The target is a bacterial HicB family antitoxin from a type II toxin-antitoxin system.

Target sequence: MSRSHRVTAQERTYAVLLQPEPEGGFTVTCPSLPGLVTYGATLEEARAMAAEAIACYLESLRKDGEPLPESDPATSPITERISVDLQPA

Starting antibody Fv, numbered sequentially along each chain: VH: QVQLVQSGAEVKKPGSSVKVSCKASGGSFDDSAISWVRQAPGQGLEYLGYIYVPQGQTRYNQKFKGRVTITADKSTSTAYMELSSLRSEDTAVYYCARAEYIFGLLIFLVYWGQGTMVTVSS VL: DVVMTQSPLSLPVTLGQPASISCRSSQSLSPSLLSLNLYWFQQRPGQSPRRLIYKVSNRFSGVPDRFSGSGSGTDFTLKISRVEAEDVGVYYCMQTLFGRPTFGQGTKLEIK

Predicted starting complex, target first:
Amino acid sequence: MSRSHRVTAQERTYAVLLQPEPEGGFTVTCPSLPGLVTYGATLEEARAMAAEAIACYLESLRKDGEPLPESDPATSPITERISVDLQPA
Amino acid sequence: QVQLVQSGAEVKKPGSSVKVSCKASGGSFDDSAISWVRQAPGQGLEYLGYIYVPQGQTRYNQKFKGRVTITADKSTSTAYMELSSLRSEDTAVYYCARAEYIFGLLIFLVYWGQGTMVTVSS
Amino acid sequence: DVVMTQSPLSLPVTLGQPASISCRSSQSLSPSLLSLNLYWFQQRPGQSPRRLIYKVSNRFSGVPDRFSGSGSGTDFTLKISRVEAEDVGVYYCMQTLFGRPTFGQGTKLEIK
């Protein structure tokens, strides 16, 4: 019987971006895990789907023998929408 | 406008290595992913892997694990793909391609290089 | 790895007629996990591949509206409503689930 193994019991934390969709729900992306995208119909579901997608992504990296990205810093980027008027050419 | 210019054609012997370069201009190299895709004559597209430039994170097709290395040099905006232990079945056109953010999503393979023919023959 | 299987592999079409290309995945691409990571590419004879569709159904800028994508789960479709001579080439689907991209084997579209 092999022993219980806690080799990689490291908590990893990544910032996600939740984009509300016109049709409803949220598209979730994770800049530190390039190509990760998921969806939830509610904010609660989107968070759950993000957690699942992140875990699967990290497991895929681990199985490939790739290093896991460092956790994102506690300070998160601020995303803003800024409007400008372009001068006619 | 984004341009990806690859190094010229190579003729190699089995067992050797090849290193193909991909110089990016007209866009943000430092914030994106550079992918490598190959196409053997008369065959389909085959993904080799990519490098996510901001963190240097690589992902490789496991078929090529141990033979392929993808790197990036931010100072010259150039990505490299090196394939070692070449075999005749590695004869192919090798493409680089750059991702782009579209509405906050990192979208792969948006801009393509012209391709580099690598011929492996004895 | 997720295997993407295209059908048909060869598709002769009469000019002006519709065309439909299927792409199926070996793993379910549920709406919450993967239907957002499905791409289509076109490669005209003698050219580099070019982007057509991302996120199942979104056309890239400059792609004519006669191209449309749809699907969910394991089944995805690229449609061309009216085939034009310039549409000759090979079409590839691609998935990027968990950052591990794989292509379908390609569908060669020809004018008969």

All structures and binding effects here are computed rather than measured, and may be mistaken.

## Trial 1: heavy Arg59Tyr

Heavy Arg59, in CDR-H2, hydrogen bonds to target Ser60, rests against Leu61 and forms a salt bridge with Asp64. With tyrosine there, the design is predicted to bind much more weakly than the start. No reliable pose emerges, but losing the positive charge beside Asp64 is a likely cause.

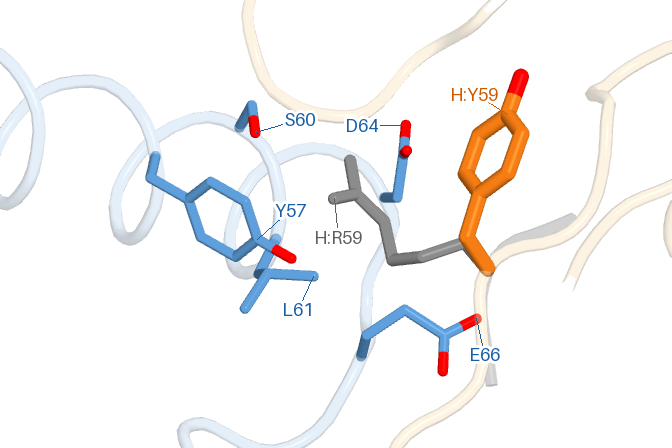
Heavy Arg59Tyr, with the old side chain gray, the new one orange, and target residues including Ser60, Leu61 and Asp64 blue. Here and below, any dashes link polar atoms that lie close in one sampled model; a bond that most other predictions lack is treated as absent in the text.

## Trial 2: heavy Leu105Gln, light Leu36Pro/Asn37Gln

Heavy Leu105 in CDR-H3 touches target Thr29 and Val37. In CDR-L1, light Leu36 lies along the target strand from Val37 to Tyr39, and light Asn37 grazes target Gly35 and Val37. The mutant is a poorer predicted binder. Its placement is uncertain; proline may distort the loop, but the mutations cannot be judged separately.

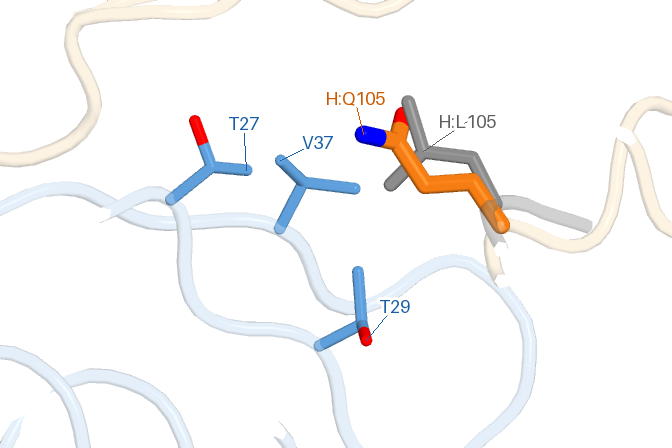
Heavy Leu105Gln with target Thr27, Thr29 and Val37.

## Trial 3: heavy Leu105Phe

The leucine against target Thr29 and Val37 now changes alone. Binding is predicted to be weaker than at the start. The complex cannot be modelled with confidence, so crowding by the rigid ring is only a possible explanation.

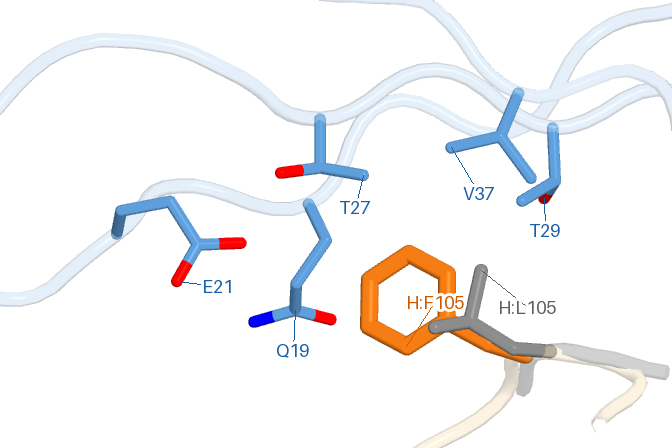
Heavy Leu105Phe near target Glu21, Thr29 and Val37.

## Trial 4: heavy Ala33Leu

Heavy Ala33, in CDR-H1, has no consistent contact with the target. The leucine variant is a better predicted binder and becomes the best design so far. Leu33 reaches Pro34 in a target loop, and heavy Tyr50 now meets that proline too. The longer side chain probably helps bury its nonpolar ring.

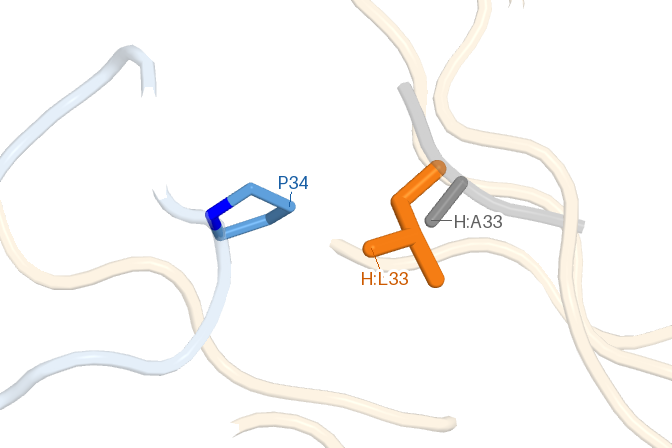
Heavy Ala33Leu beside target Pro34.

## Trial 5: light Arg100Lys

Light Arg100, in CDR-L3, lies against Asp64 on a target helix and pairs with its charge. With lysine, the design is predicted to bind more tightly, and the mutation is kept. The salt bridge survives, while hydrogen bonds from heavy Gln55 to target Ser32 and from the light Ser32 backbone to target Thr38 disappear. These contacts do not explain the gain.

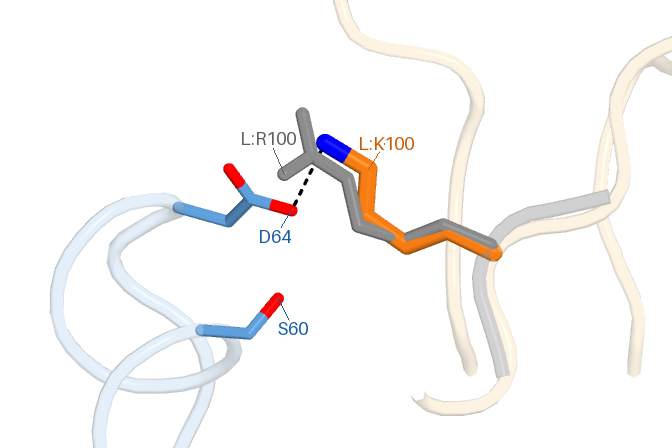
Light Arg100Lys with target Ser60 and Asp64.

## Trial 6: light Leu33Met

Light Leu33, in CDR-L1, does not steadily touch the target. Predicted binding stays about the same with methionine, so leucine remains. Met33 only brushes target Val37 and Thr38, and light Leu34 loses contact with target Tyr39, suggesting little net change in burial.

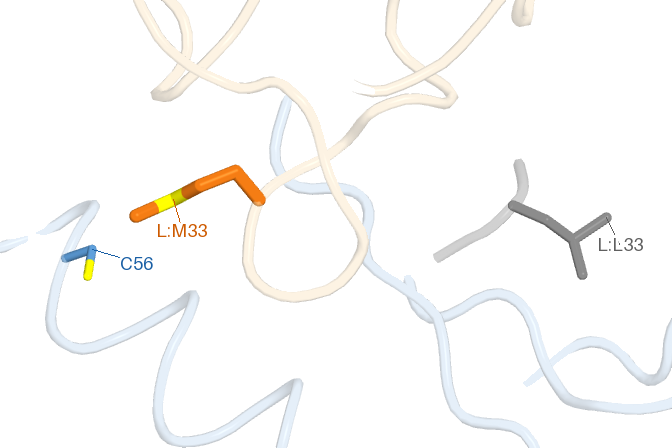
Light Leu33Met near target Cys56, with the old binder laid onto the new pose.

## Trial 7: heavy Gln57Arg/Leu105Arg, light Val56Ala

Heavy Gln57, in CDR-H2, sits loosely among target Ser32, Pro34, Leu61, Pro67 and Pro69. Heavy Leu105 touches target Val37, while light Val56 in CDR-L2 has no steady partner. The combination is a comparable predicted binder and is not adopted.

Arg57 hydrogen bonds to the Pro67 backbone and leans on Pro69, and Arg105 still meets Val37. Lost contacts may offset these gains: heavy Tyr52 no longer bonds to the target Pro31 backbone, and light Leu34 leaves target Tyr39.

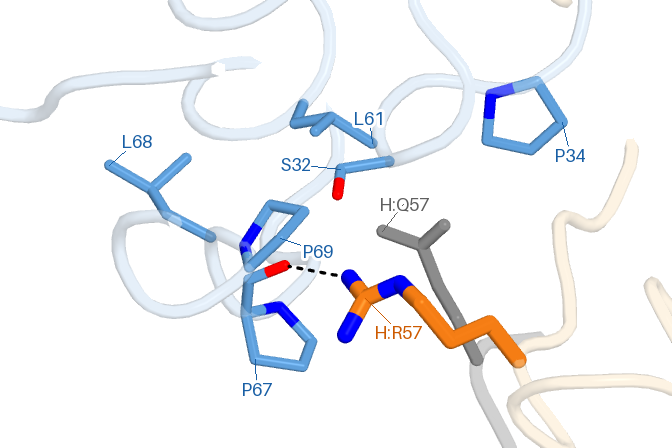
Heavy Gln57Arg among target Pro34, Leu61, Pro67 and Pro69.

## Trial 8: light Thr96Ser

Light Thr96, in CDR-L3, just reaches target Gly35. Serine leaves predicted binding essentially unchanged and is not kept. It makes the same faint contact, so the threonine methyl probably matters little, although light Leu34 again parts from target Tyr39.

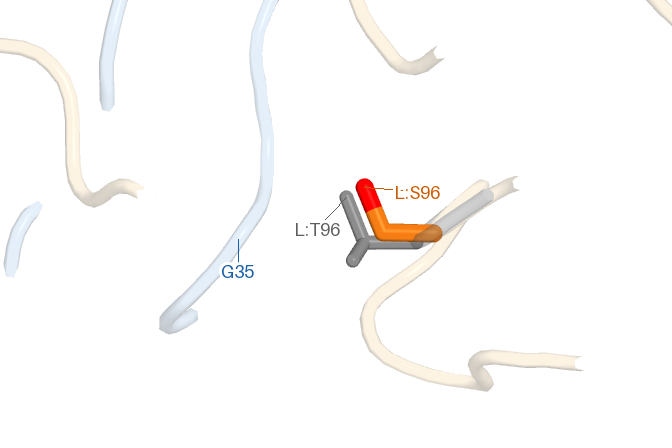
Light Thr96Ser beside target Gly35.

## Trial 9: heavy Phe108Val, light Leu36Gln/Thr96Ser

Heavy Phe108 in CDR-H3 covers target Gly35, which light Thr96 skims, and light Leu36 rests on target Val37. This design is a much poorer predicted binder, with no dependable pose. Since Thr96Ser alone changes little, suspicion falls on losing the ring over glycine's exposed backbone, placing a polar amide against valine, or both.

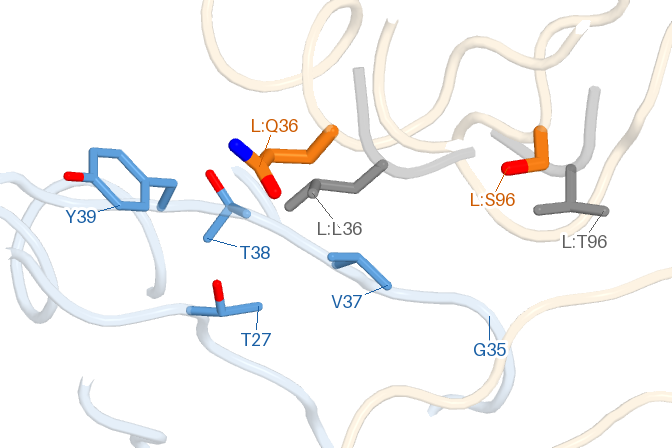
Light Leu36Gln/Thr96Ser with target Gly35, Val37, Thr38 and Tyr39.

## Trial 10: heavy Gln57Met/Leu105Gln, light Leu33Met

Heavy Gln57 makes only glancing contacts around target Pro34, Leu61 and Pro69. Heavy Leu105 meets target Val37, and light Leu33 has no steady contact. The mutant is predicted to bind more tightly, and all three mutations carry forward.

Heavy Met57 nestles against Pro34, Leu61 and Pro69, heavy Gln105 retains Val37, and light Met33 reaches target Ala53. A flexible, nonpolar methionine plausibly suits the proline and leucine patch better than an amide, though no trial isolates that mutation.

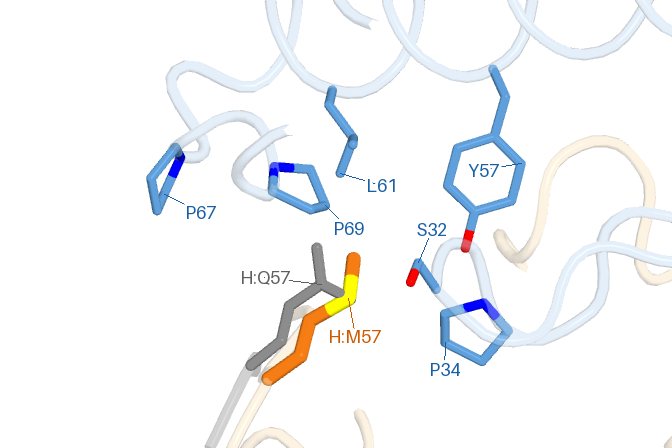
Heavy Gln57Met among target Pro34, Leu61 and Pro69.

## Trial 11: heavy Tyr52Arg

Heavy Tyr52, in CDR-H2, lies against target Pro34 and hydrogen bonds to the Pro31 backbone. Arginine makes a far poorer predicted binder than the best design so far. It still touches Pro34, but the hydrogen bond is gone and heavy Met57 loses target Leu61. A flexible, charged chain probably substitutes badly for a ring in this nonpolar cluster.

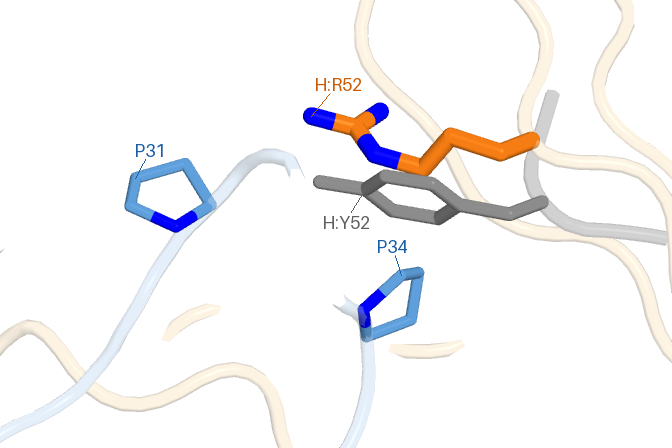
Heavy Tyr52Arg with target Pro31 and Pro34.

## Trial 12: heavy Arg59His/Gln105Val, light Leu36Ile

Heavy Arg59 engages target Ser60, Leu61 and Asp64. Heavy Gln105 touches target Val37, and light Leu36 covers Val37 and Thr38. Together the mutations are predicted to weaken binding greatly.

His59 merely grazes target Glu66, Val105 meets target Thr29, and Ile36 has no stable contact. Light Lys100 gains bonds to Ser60 but no longer nestles against Asp64. Histidine, short and mostly neutral, probably cannot replace arginine, though the other mutations may share the cost.

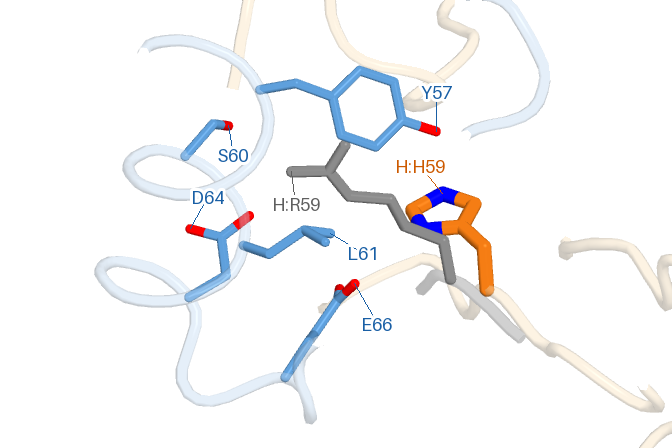
Heavy Arg59His with target Ser60, Leu61, Asp64 and Glu66.

## Trial 13: heavy Met57Phe, light Leu36Val/Phe98Tyr

Heavy Met57 contacts target Pro34, Leu61 and Pro69, and light Leu36 contacts target Val37 and Thr38. Light Phe98, in CDR-L3, sits on the target helix at Cys56 and Tyr57. The variant is predicted to bind far more weakly.

Both new rings keep their predecessors' partners, but Val36 retains only Val37, and heavy Tyr50 loses Pro34. Reduced strand coverage, crowding near Pro34 and an added hydroxyl against the helix could each contribute.

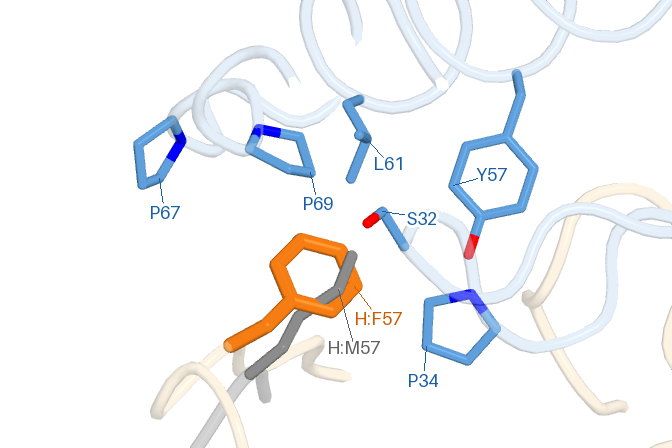
Heavy Met57Phe among target Pro34, Leu61 and Pro69.

## Trial 14: heavy Met57Val, light Phe98Ser/Gly99Val

Heavy Met57 and light Phe98 start with those same contacts, while light Gly99 in CDR-L3 lightly touches target Pro34 and Tyr57. The result is a much poorer predicted binder.

Val99 presses on target Pro34, Gly35 and Tyr57, but heavy Val57 loses its patch and Ser98 scarcely reaches the helix. Heavy Tyr50 leaves Pro34, and heavy Tyr52 loses its hydrogen bond. Shrinking two large side chains likely costs more than the new valine supplies, and that valine may itself displace neighbours.

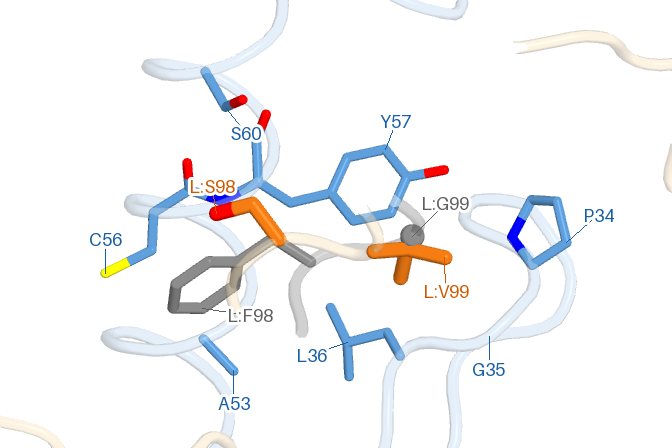
Light Phe98Ser/Gly99Val with target Pro34, Gly35, Cys56 and Tyr57.

## Trial 15: light Leu36Val

Light Leu36, against target Val37 and Thr38, is now mutated alone. The design is predicted to bind more weakly. Valine makes no lasting contact, which suggests that being nonpolar is insufficient here without leucine's reach.

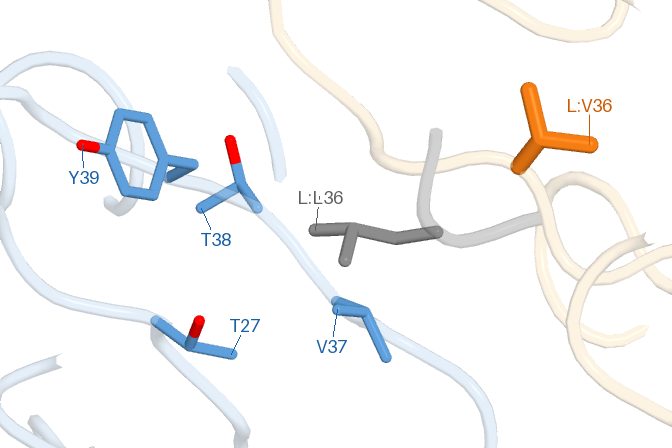
Light Leu36Val beside target Val37, Thr38 and Tyr39.

## Trial 16: heavy Gln105Tyr

Heavy Gln105 rests on target Val37. Tyrosine gives a poorer predicted binder, even though it hydrogen bonds to target Glu21 and touches Thr27 and Thr29. It gives up Val37, and together with the earlier phenylalanine this suggests that an aromatic ring fits the site poorly.

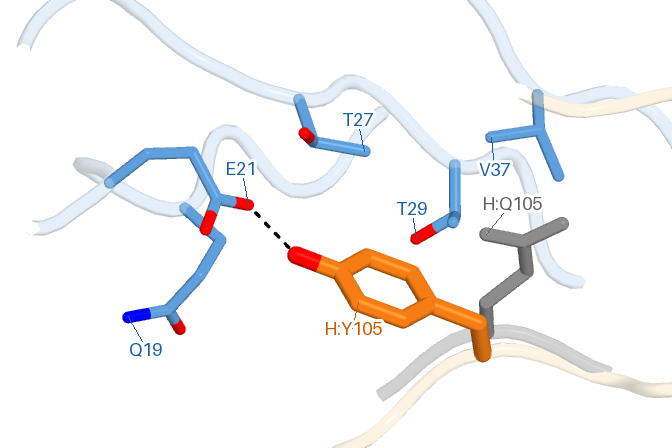
Heavy Gln105Tyr with target Glu21, Thr27, Thr29 and Val37.

## Trial 17: heavy Ile102Val/Gln105Glu, light Asn37Gln

Heavy Ile102, in CDR-H3, has no steady target contact. Heavy Gln105 meets target Val37, and light Asn37 skims target Gly35 and Val37. Predicted binding is weaker for this combination. Glu105 stays on Val37 and light Gln37 brushes it, but light Leu36 loses target Thr38. A negative charge against valine may be costly, although its effect is not isolated.

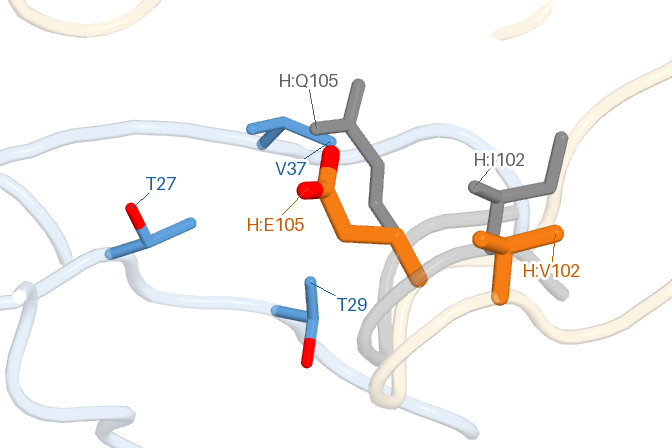
Heavy Ile102Val/Gln105Glu near target Thr27, Thr29 and Val37.

## Trial 18: heavy Tyr52Phe

Heavy Tyr52 bonds to the target Pro31 backbone and lies on Pro34. Without its hydroxyl, the design is predicted to bind about as tightly, and tyrosine stays. Phenylalanine loses the bond but keeps Pro34. Arginine also loses that bond and fares far worse, so the ring appears to be what matters.

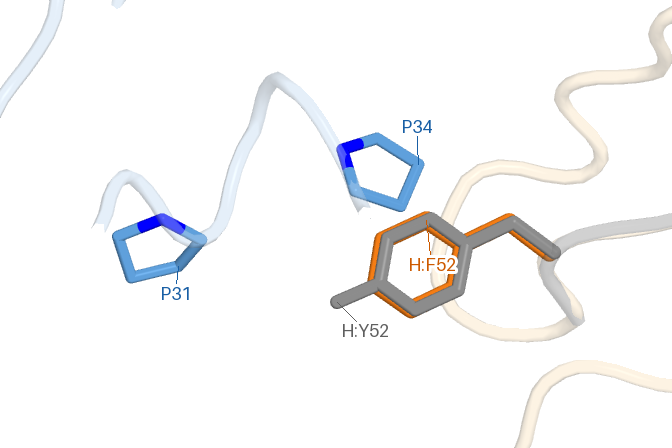
Heavy Tyr52Phe with target Pro31 and Pro34.

## The resulting design

The best design overall carries heavy Ala33Leu/Gln57Met/Leu105Gln and light Leu33Met/Arg100Lys. It is a far better predicted binder than the start, and its interface is modelled with moderate confidence.

Final sequence: VH: QVQLVQSGAEVKKPGSSVKVSCKASGGSFDDSLISWVRQAPGQGLEYLGYIYVPQGMTRYNQKFKGRVTITADKSTSTAYMELSSLRSEDTAVYYCARAEYIFGQLIFLVYWGQGTMVTVSS VL: DVVMTQSPLSLPVTLGQPASISCRSSQSLSPSMLSLNLYWFQQRPGQSPRRLIYKVSNRFSGVPDRFSGSGSGTDFTLKISRVEAEDVGVYYCMQTLFGKPTFGQGTKLEIK

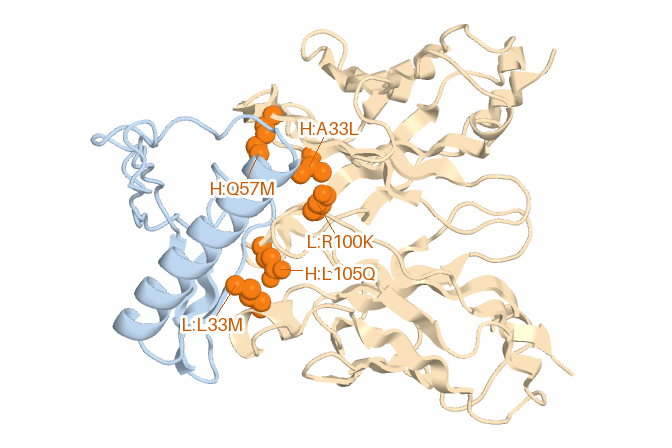
The final complex, with the target pale blue, the binder pale orange and the mutated side chains as orange spheres.

The predictions favor nonpolar cover for the target loop at Pro34 and Gly35. This comes from an aromatic ring at heavy 52, alongside heavy Tyr50, Leu106 and Phe108, and from methionine at heavy 57, which also reaches target Leu61 and Pro69. Leucine is favored over alanine at heavy 33, though its Pro34 contact is not steady in the final model.

Along the target helix, they favor positive charges facing Asp64, with arginine at heavy 59 and lysine at light 100, while light Phe98 covers target Cys56 and Tyr57 and light Met33 meets target Ala53. Around target Val37 and Thr38, they favor leucine at light 36 and accommodate glutamine or leucine at heavy 105.

Single mutations argue against aromatics at heavy 105, tyrosine at heavy 59, arginine at heavy 52 and valine at light 36. Shrinking heavy Met57, heavy Phe108 or light Phe98, or placing glutamate at heavy 105, also looks unfavorable, but that evidence comes only from combined mutations.